Designing a helical minibinder against a Plakobranchidae CARD domain

This site asks a binder to cover a mostly nonpolar strip of helical surface while making peace with the charges along its rim. Leucines, a phenylalanine and bare glycine backbone lie between arginines, a lysine and a glutamate, so a binder has to offer both hydrocarbon and charge within a small area. The target is a CARD domain-containing protein from Plakobranchidae, and the sequence may represent just one domain of it.

Target sequence: MAGHGGIARLLERVRPKLVQELDINKVFPRLLRRGILTVSEEKQILGPADPKTRTETLLDFLCQKDRNVFADFCKTLEECPPQLLTCIVLESQQGKSNI

Starting minibinder, 93 residues: NEEEEERKKARKKIEKLVEKYIKRATKRLEKILKKGKGKEAIKEILKLIDEVFEMIDEVEEEAEDEEDVDDLIVELLQFILVLFLIANRLRNQ

Structure prediction before any mutation:
Amino acid sequence: MAGHGGIARLLERVRPKLVQELDINKVFPRLLRRGILTVSEEKQILGPADPKTRTETLLDFLCQKDRNVFADFCKTLEECPPQLLTCIVLESQQGKSNI
Amino acid sequence: NEEEEERKKARKKIEKLVEKYIKRATKRLEKILKKGKGKEAIKEILKLIDEVFEMIDEVEEEAEDEEDVDDLIVELLQFILVLFLIANRLRNQ
């Protein structure tokens, strides 16, 4: 609800890095375990053969989710290779170093 | 141009509110970490995360056009990401 636009903007900023470095095949089982996505969303993410397209689809859905889902997504990243959340933090700052 | 100047003034007010809030939240985080009591520190950081999300809500309500403050919202979300990172590190000590 409130904060959806900001989450979407953050995800858009980090989208190139996530598409490049996030291994959707490693992250997706953790997402399923946490119940972050609906069954329909899960099927749509798994539909494309291209892993980068799968990641982009995931990010599109996350942009529509509330802050609790975003928090759970962040936890999922920390449970994967530990560098992913750190990488997201660094990439989120790349265009804003002069704020 | 008069409307654009009012938008810039409104944005500037929100920008100052966010800056002041982040300073207060950072000092609160420092106090939490100074106590260094594992599970209690994690609980306090999770509460702080909820409060930062509430600040994001407030920023969006104060802004007439969400686009005008998207960068401020991103800054608050970056702070949230750092808080998650710290909480997760404490959990794995």

Every structure here is a prediction, and every statement about binding is inferred from those structures, with nothing measured.

In the starting model, the binder's third helix does most of the work. Its L77 and L81 meet target L10, D70 and V74 meet target R9, F84 lies against target A71, C74 and K75, and N88 reaches target E78. From the second helix, binder F53 rests on target R67 and F70, while D57 forms a salt bridge with R67. Each swap below is in the binder and is made on the running best, which begins as this design.

L81→N: a worse binder, by prediction. The leucine sits in the middle of the third helix against target L10, and with asparagine the complex can no longer be modelled with confidence. A polar amide probably pays to shed its water here and finds little to hydrogen bond with in return.

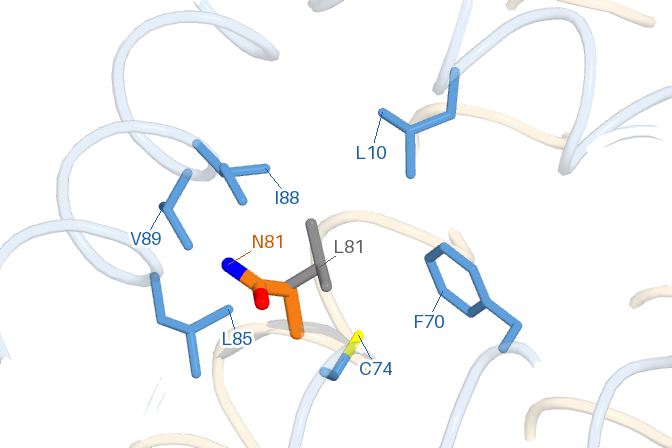
L81→N laid onto the earlier design's pose near target L10, F70 and L85, with the old side chain in gray, the new one in orange and target residues in blue. Dashes in these pictures mark polar contacts in a single prediction; the text goes by what most predictions agree on, which may be fewer bonds.

Against the target, the L81→V mutant is predicted to be a worse binder than the running best. It too lacks a reliable pose. Valine keeps the nonpolar character, but it is shorter and less comfortable in a helix, so it may fail to reach target L10.

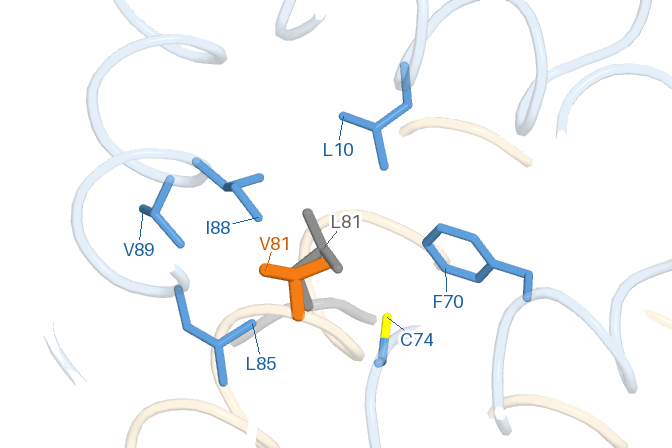
L81→V among target L10, F70, C74, L85, I88 and V89.

With L81→F, the binder is expected to grip the target worse. Again no dependable arrangement emerges to replace the leucine's contact with target L10. Since a polar, a smaller and a larger side chain all lose, the likely requirement is nonpolar character together with leucine's size and shape. The starting design stays in place.

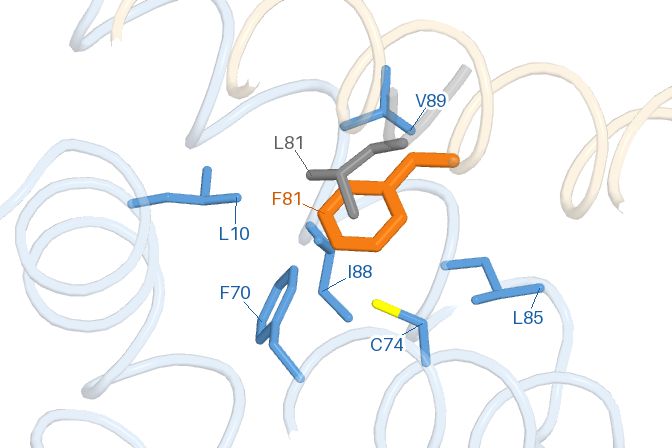
L81→F beside target L10, F70, C74 and V89.

D70→I together with N88→R: a better binder in the prediction. The swaps lie toward opposite ends of the third helix. Isoleucine gives up the aspartate's salt bridge with target R9 but still lies against that arginine, and it also covers target G5 and G6, where the absence of side chains lets hydrocarbon approach the backbone. Arginine keeps the asparagine's contact with target E78 and adds a backbone hydrogen bond with it. Either change could help, and neither is tested alone. Both are carried forward in the new running best.

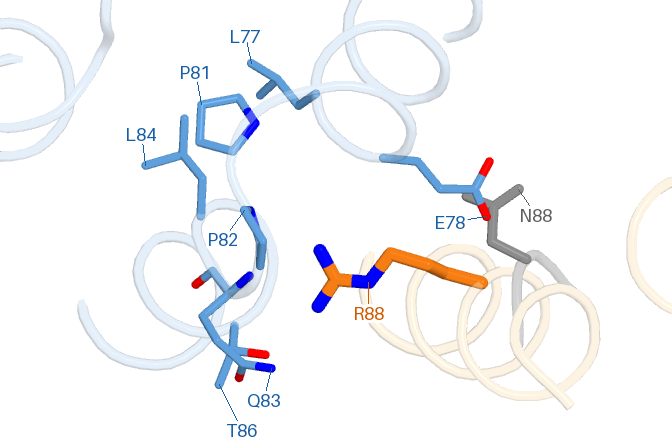
N88→R near target E78, P81 and P82.

The E6→L mutant is modelled as about as good a binder as the running best. This position, in the first helix, makes no lasting contact with the target as either glutamate or leucine. The added hydrocarbon seems to have nothing to cover, and the swap is left behind.

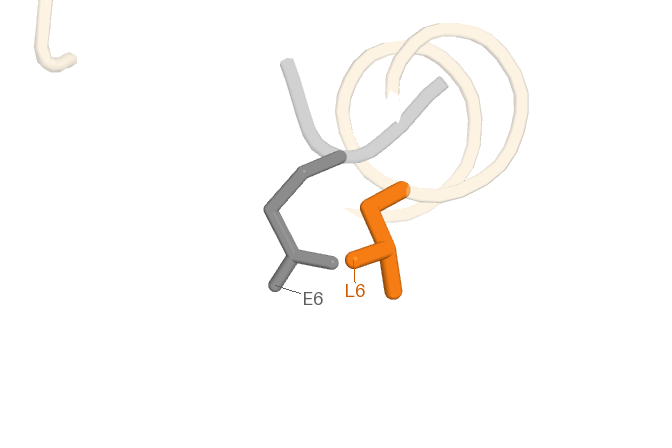
E6→L, with no target residue close enough to draw.

With L81→F, now made on the design carrying I70 and R88, the predicted grip is far worse. In this background the leucine touches target V89 as well as L10, and the phenylalanine mutant has no trustworthy pose. The rigid ring plausibly crowds a space that leucine fills, a problem the changes toward the helix ends do not relieve.

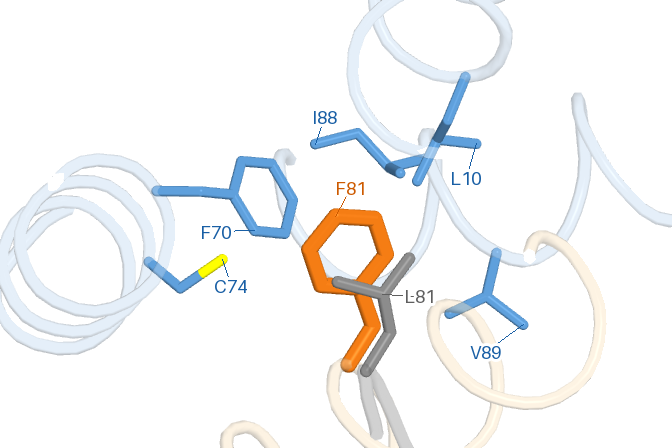
L81→F on the updated design, near target L10, F70, I88 and V89.

V74→A together with E75→I: a far worse predicted binder. Valine lies against target R9, the glutamate has no steady partner on the target, and the double mutant cannot be placed confidently. Alanine may leave the arginine's hydrocarbon stem uncovered, while isoleucine replaces a charged, helix-friendly residue with a branched, greasy one. Their effects cannot be separated, and both are dropped.

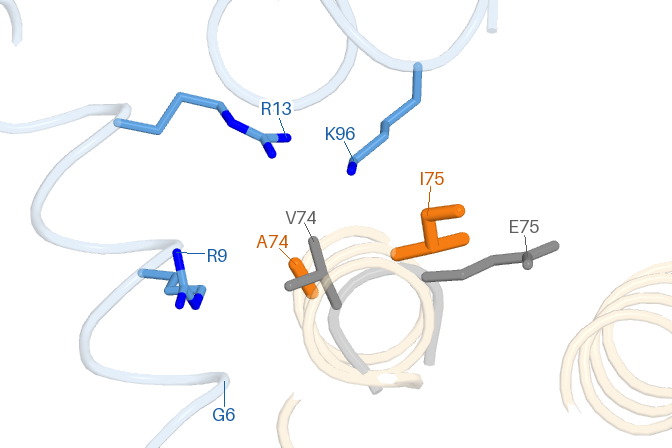
V74→A and E75→I near target G6, R9, R13 and K96.

Toward the target, the F53→V mutant is computed to be a worse binder than the running best. The phenylalanine in the second helix rests on target R67 and F70 and has a backbone hydrogen bond with R67. Valine yields no convincing complex. A broad ring suits both a flat guanidinium group and another aromatic ring, and valine probably offers too little surface to stand in for it.

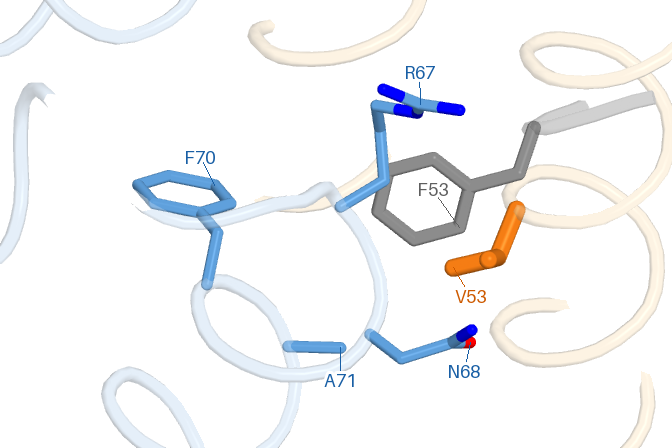
F53→V near target R67, N68, F70 and A71.

With E66→K, the binder grips the target worse in the model. The glutamate, early in the third helix, hydrogen bonds to the backbone of target G5 and G6. Lysine makes no steady contact, and binder L77 also loses touch with target L10. The start of a helix exposes backbone NH groups that welcome a carboxylate, so the glutamate may be capping the target's first helix, a job lysine cannot do. E66 stays.

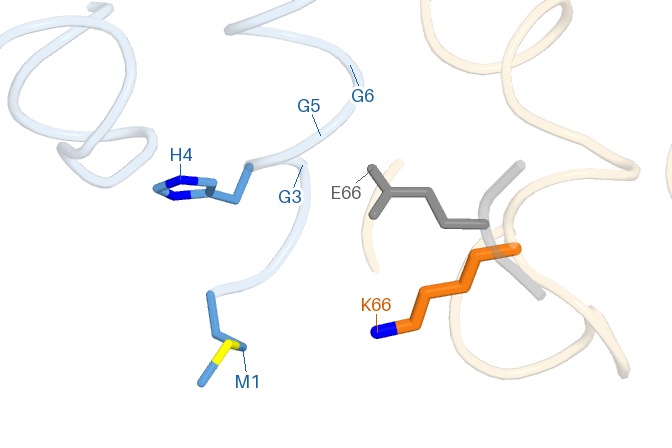
E66→K beside target G3, H4, G5 and G6.

R91→H: a far worse binder, as predicted. Near the end of the third helix, the arginine forms a salt bridge with target E78, whereas the histidine mutant has no secure pose. Histidine is shorter and mostly uncharged at neutral pH, so it likely lacks both the reach and the charge for this pairing.

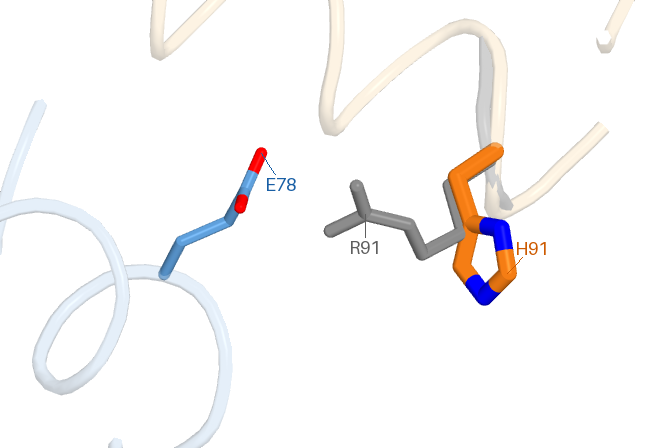
R91→H laid onto the earlier design's pose, with target E78.

For this target, the F53→Y mutant is expected to be a far worse binder than the running best. Tyrosine keeps the ring that meets target R67 and F70 and adds only a hydroxyl, yet the model finds no reliable complex. The hydroxyl may collide with a neighbour or be buried without a partner. Taken with the valine result, this suggests a snug site that needs a large side chain with a nonpolar tip.

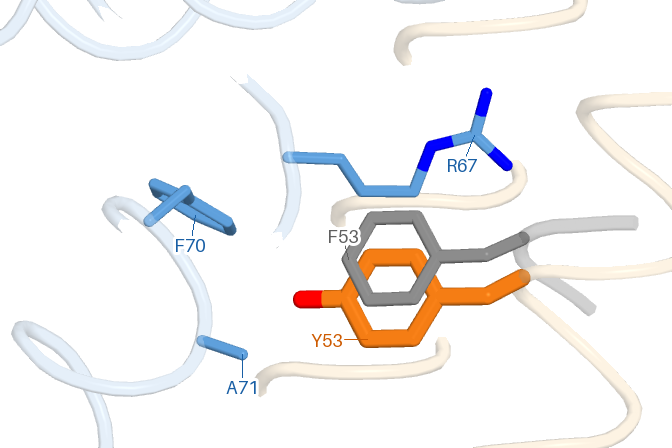
F53→Y near target R67, F70 and A71.

With L77→F, the modelled grip is worse. Leucine, a turn before L81, touches target G6, I7 and L10. Phenylalanine keeps G6 and I7 but trades L10 for target F70. Elsewhere, binder V82 gains contact with target V89, while binder E66 loses its hydrogen bond to target G5 and binder F84 leaves target A71. The larger ring appears to shift the interface, costing more than it gains, and leucine is retained.

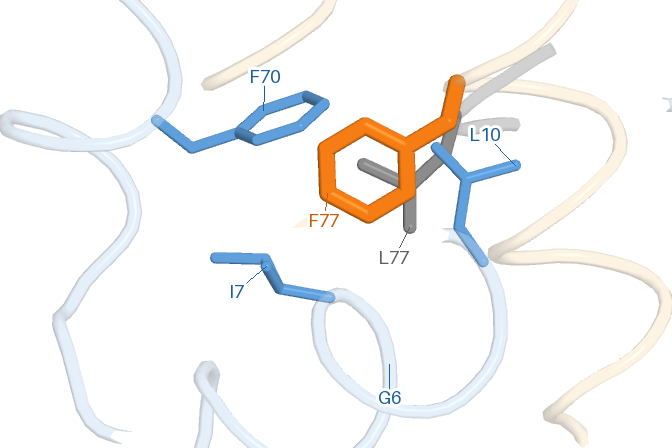
L77→F among target G6, I7, L10 and F70.

E54→K: essentially no change in predicted binding. Both side chains only graze target R67 from the second helix. Reversing a charge near an arginine might seem risky, but this position is probably too peripheral and exposed to matter. The running best keeps its glutamate.

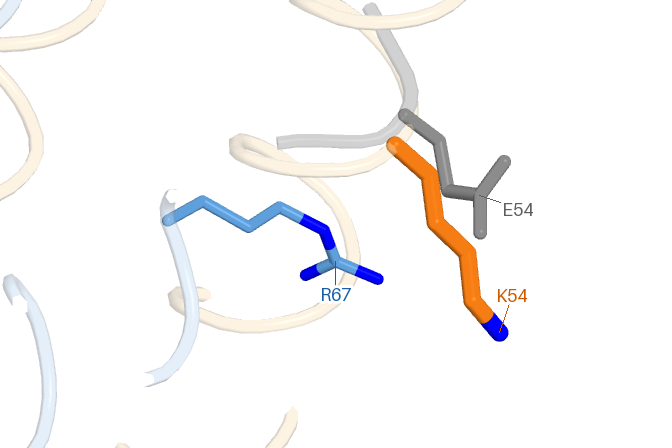
E54→K near target R67.

Against the target, the T26→K mutant is predicted to be a better binder than the running best. Neither residue at this first-helix position has a steady contact with the target. At the interface, binder V74 gains target G6, binder V82 gains target V89, and binder F84 loses target A71. No direct contact explains the gain, though lysine favors helices more than threonine does and may steady the fold. K26 joins I70 and R88 in the running best.

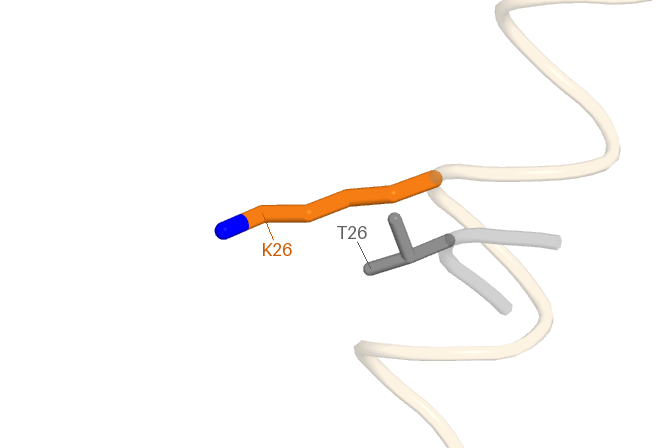
T26→K, with no target residue near enough to show.

With V82→A, the binder is expected to grip the target far worse. The third-helix valine sits against target V89, which alanine scarcely reaches, and binder R88 also loses contact with target P82. Removing two methyl groups seems to loosen this end of the interface, although such small contact changes only partly explain so large a drop. Valine stays.

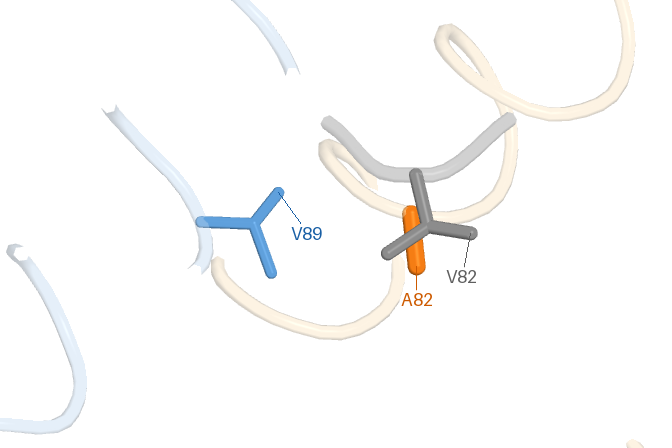
V82→A next to target V89.

A87→R: a far better predicted binder. Alanine, late in the third helix, hardly reaches target E78, whereas arginine lies along it and forms a salt bridge. Binder L85 also gains contact with target V89. The long, positive side chain plausibly turns a near miss into an anchor, in keeping with the loss seen when R91 gives up its arginine. The swap is kept.

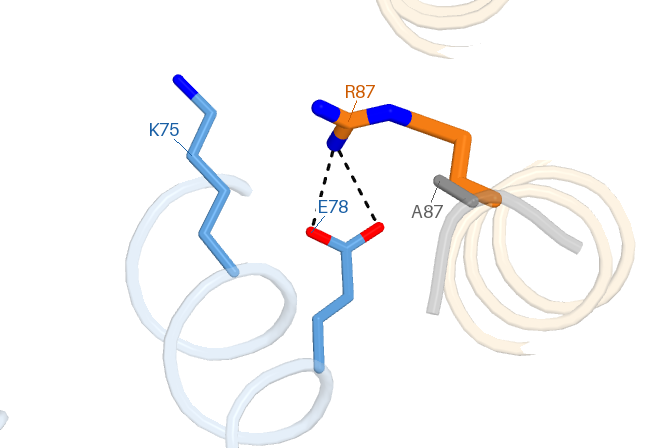
A87→R near target K75 and E78.

The best design overall carries T26→K, D70→I, A87→R and N88→R. It is predicted to bind far better than the start, with a confidently modelled interface.

Final sequence: NEEEEERKKARKKIEKLVEKYIKRAKKRLEKILKKGKGKEAIKEILKLIDEVFEMIDEVEEEAEDEEDVIDLIVELLQFILVLFLIRRRLRNQ

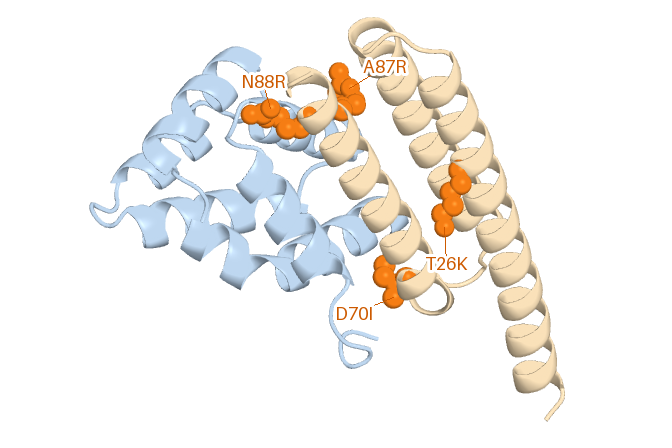
The final complex, with the target in pale blue, the binder in pale orange and the side chains that differ from the start as orange spheres.

The predictions favor a closely fitted nonpolar centre. That means leucine at binder 77 and 81 against target L10, phenylalanine at 53 against target R67 and F70, and valine rather than alanine at 82 near target V89. Binder I70 and V74 cover target G6 and R9, though neither is tested alone. Binder F84, beside target C74 and K75, and binder L85, against target L85, T86 and V89, extend this surface but are never varied.

At the rim, the predictions favor arginine near target E78. Binder R87 supplies the salt bridge in the final model, and R88 hydrogen bonds to the backbone of target E78 and C80. Acidic residues suit the other end, where binder D57 pairs with target R67 and binder E67 with target R9. Binder E66 and R91 are worth keeping because replacing them lowers predicted binding, although neither is a steady contact in the final model. Away from the interface, lysine is preferred to threonine at 26. The changes to avoid are rings at 77 or 81, a smaller or polar residue at 81, valine or tyrosine at 53, trimming 82, a positive charge at 66 and histidine at 91.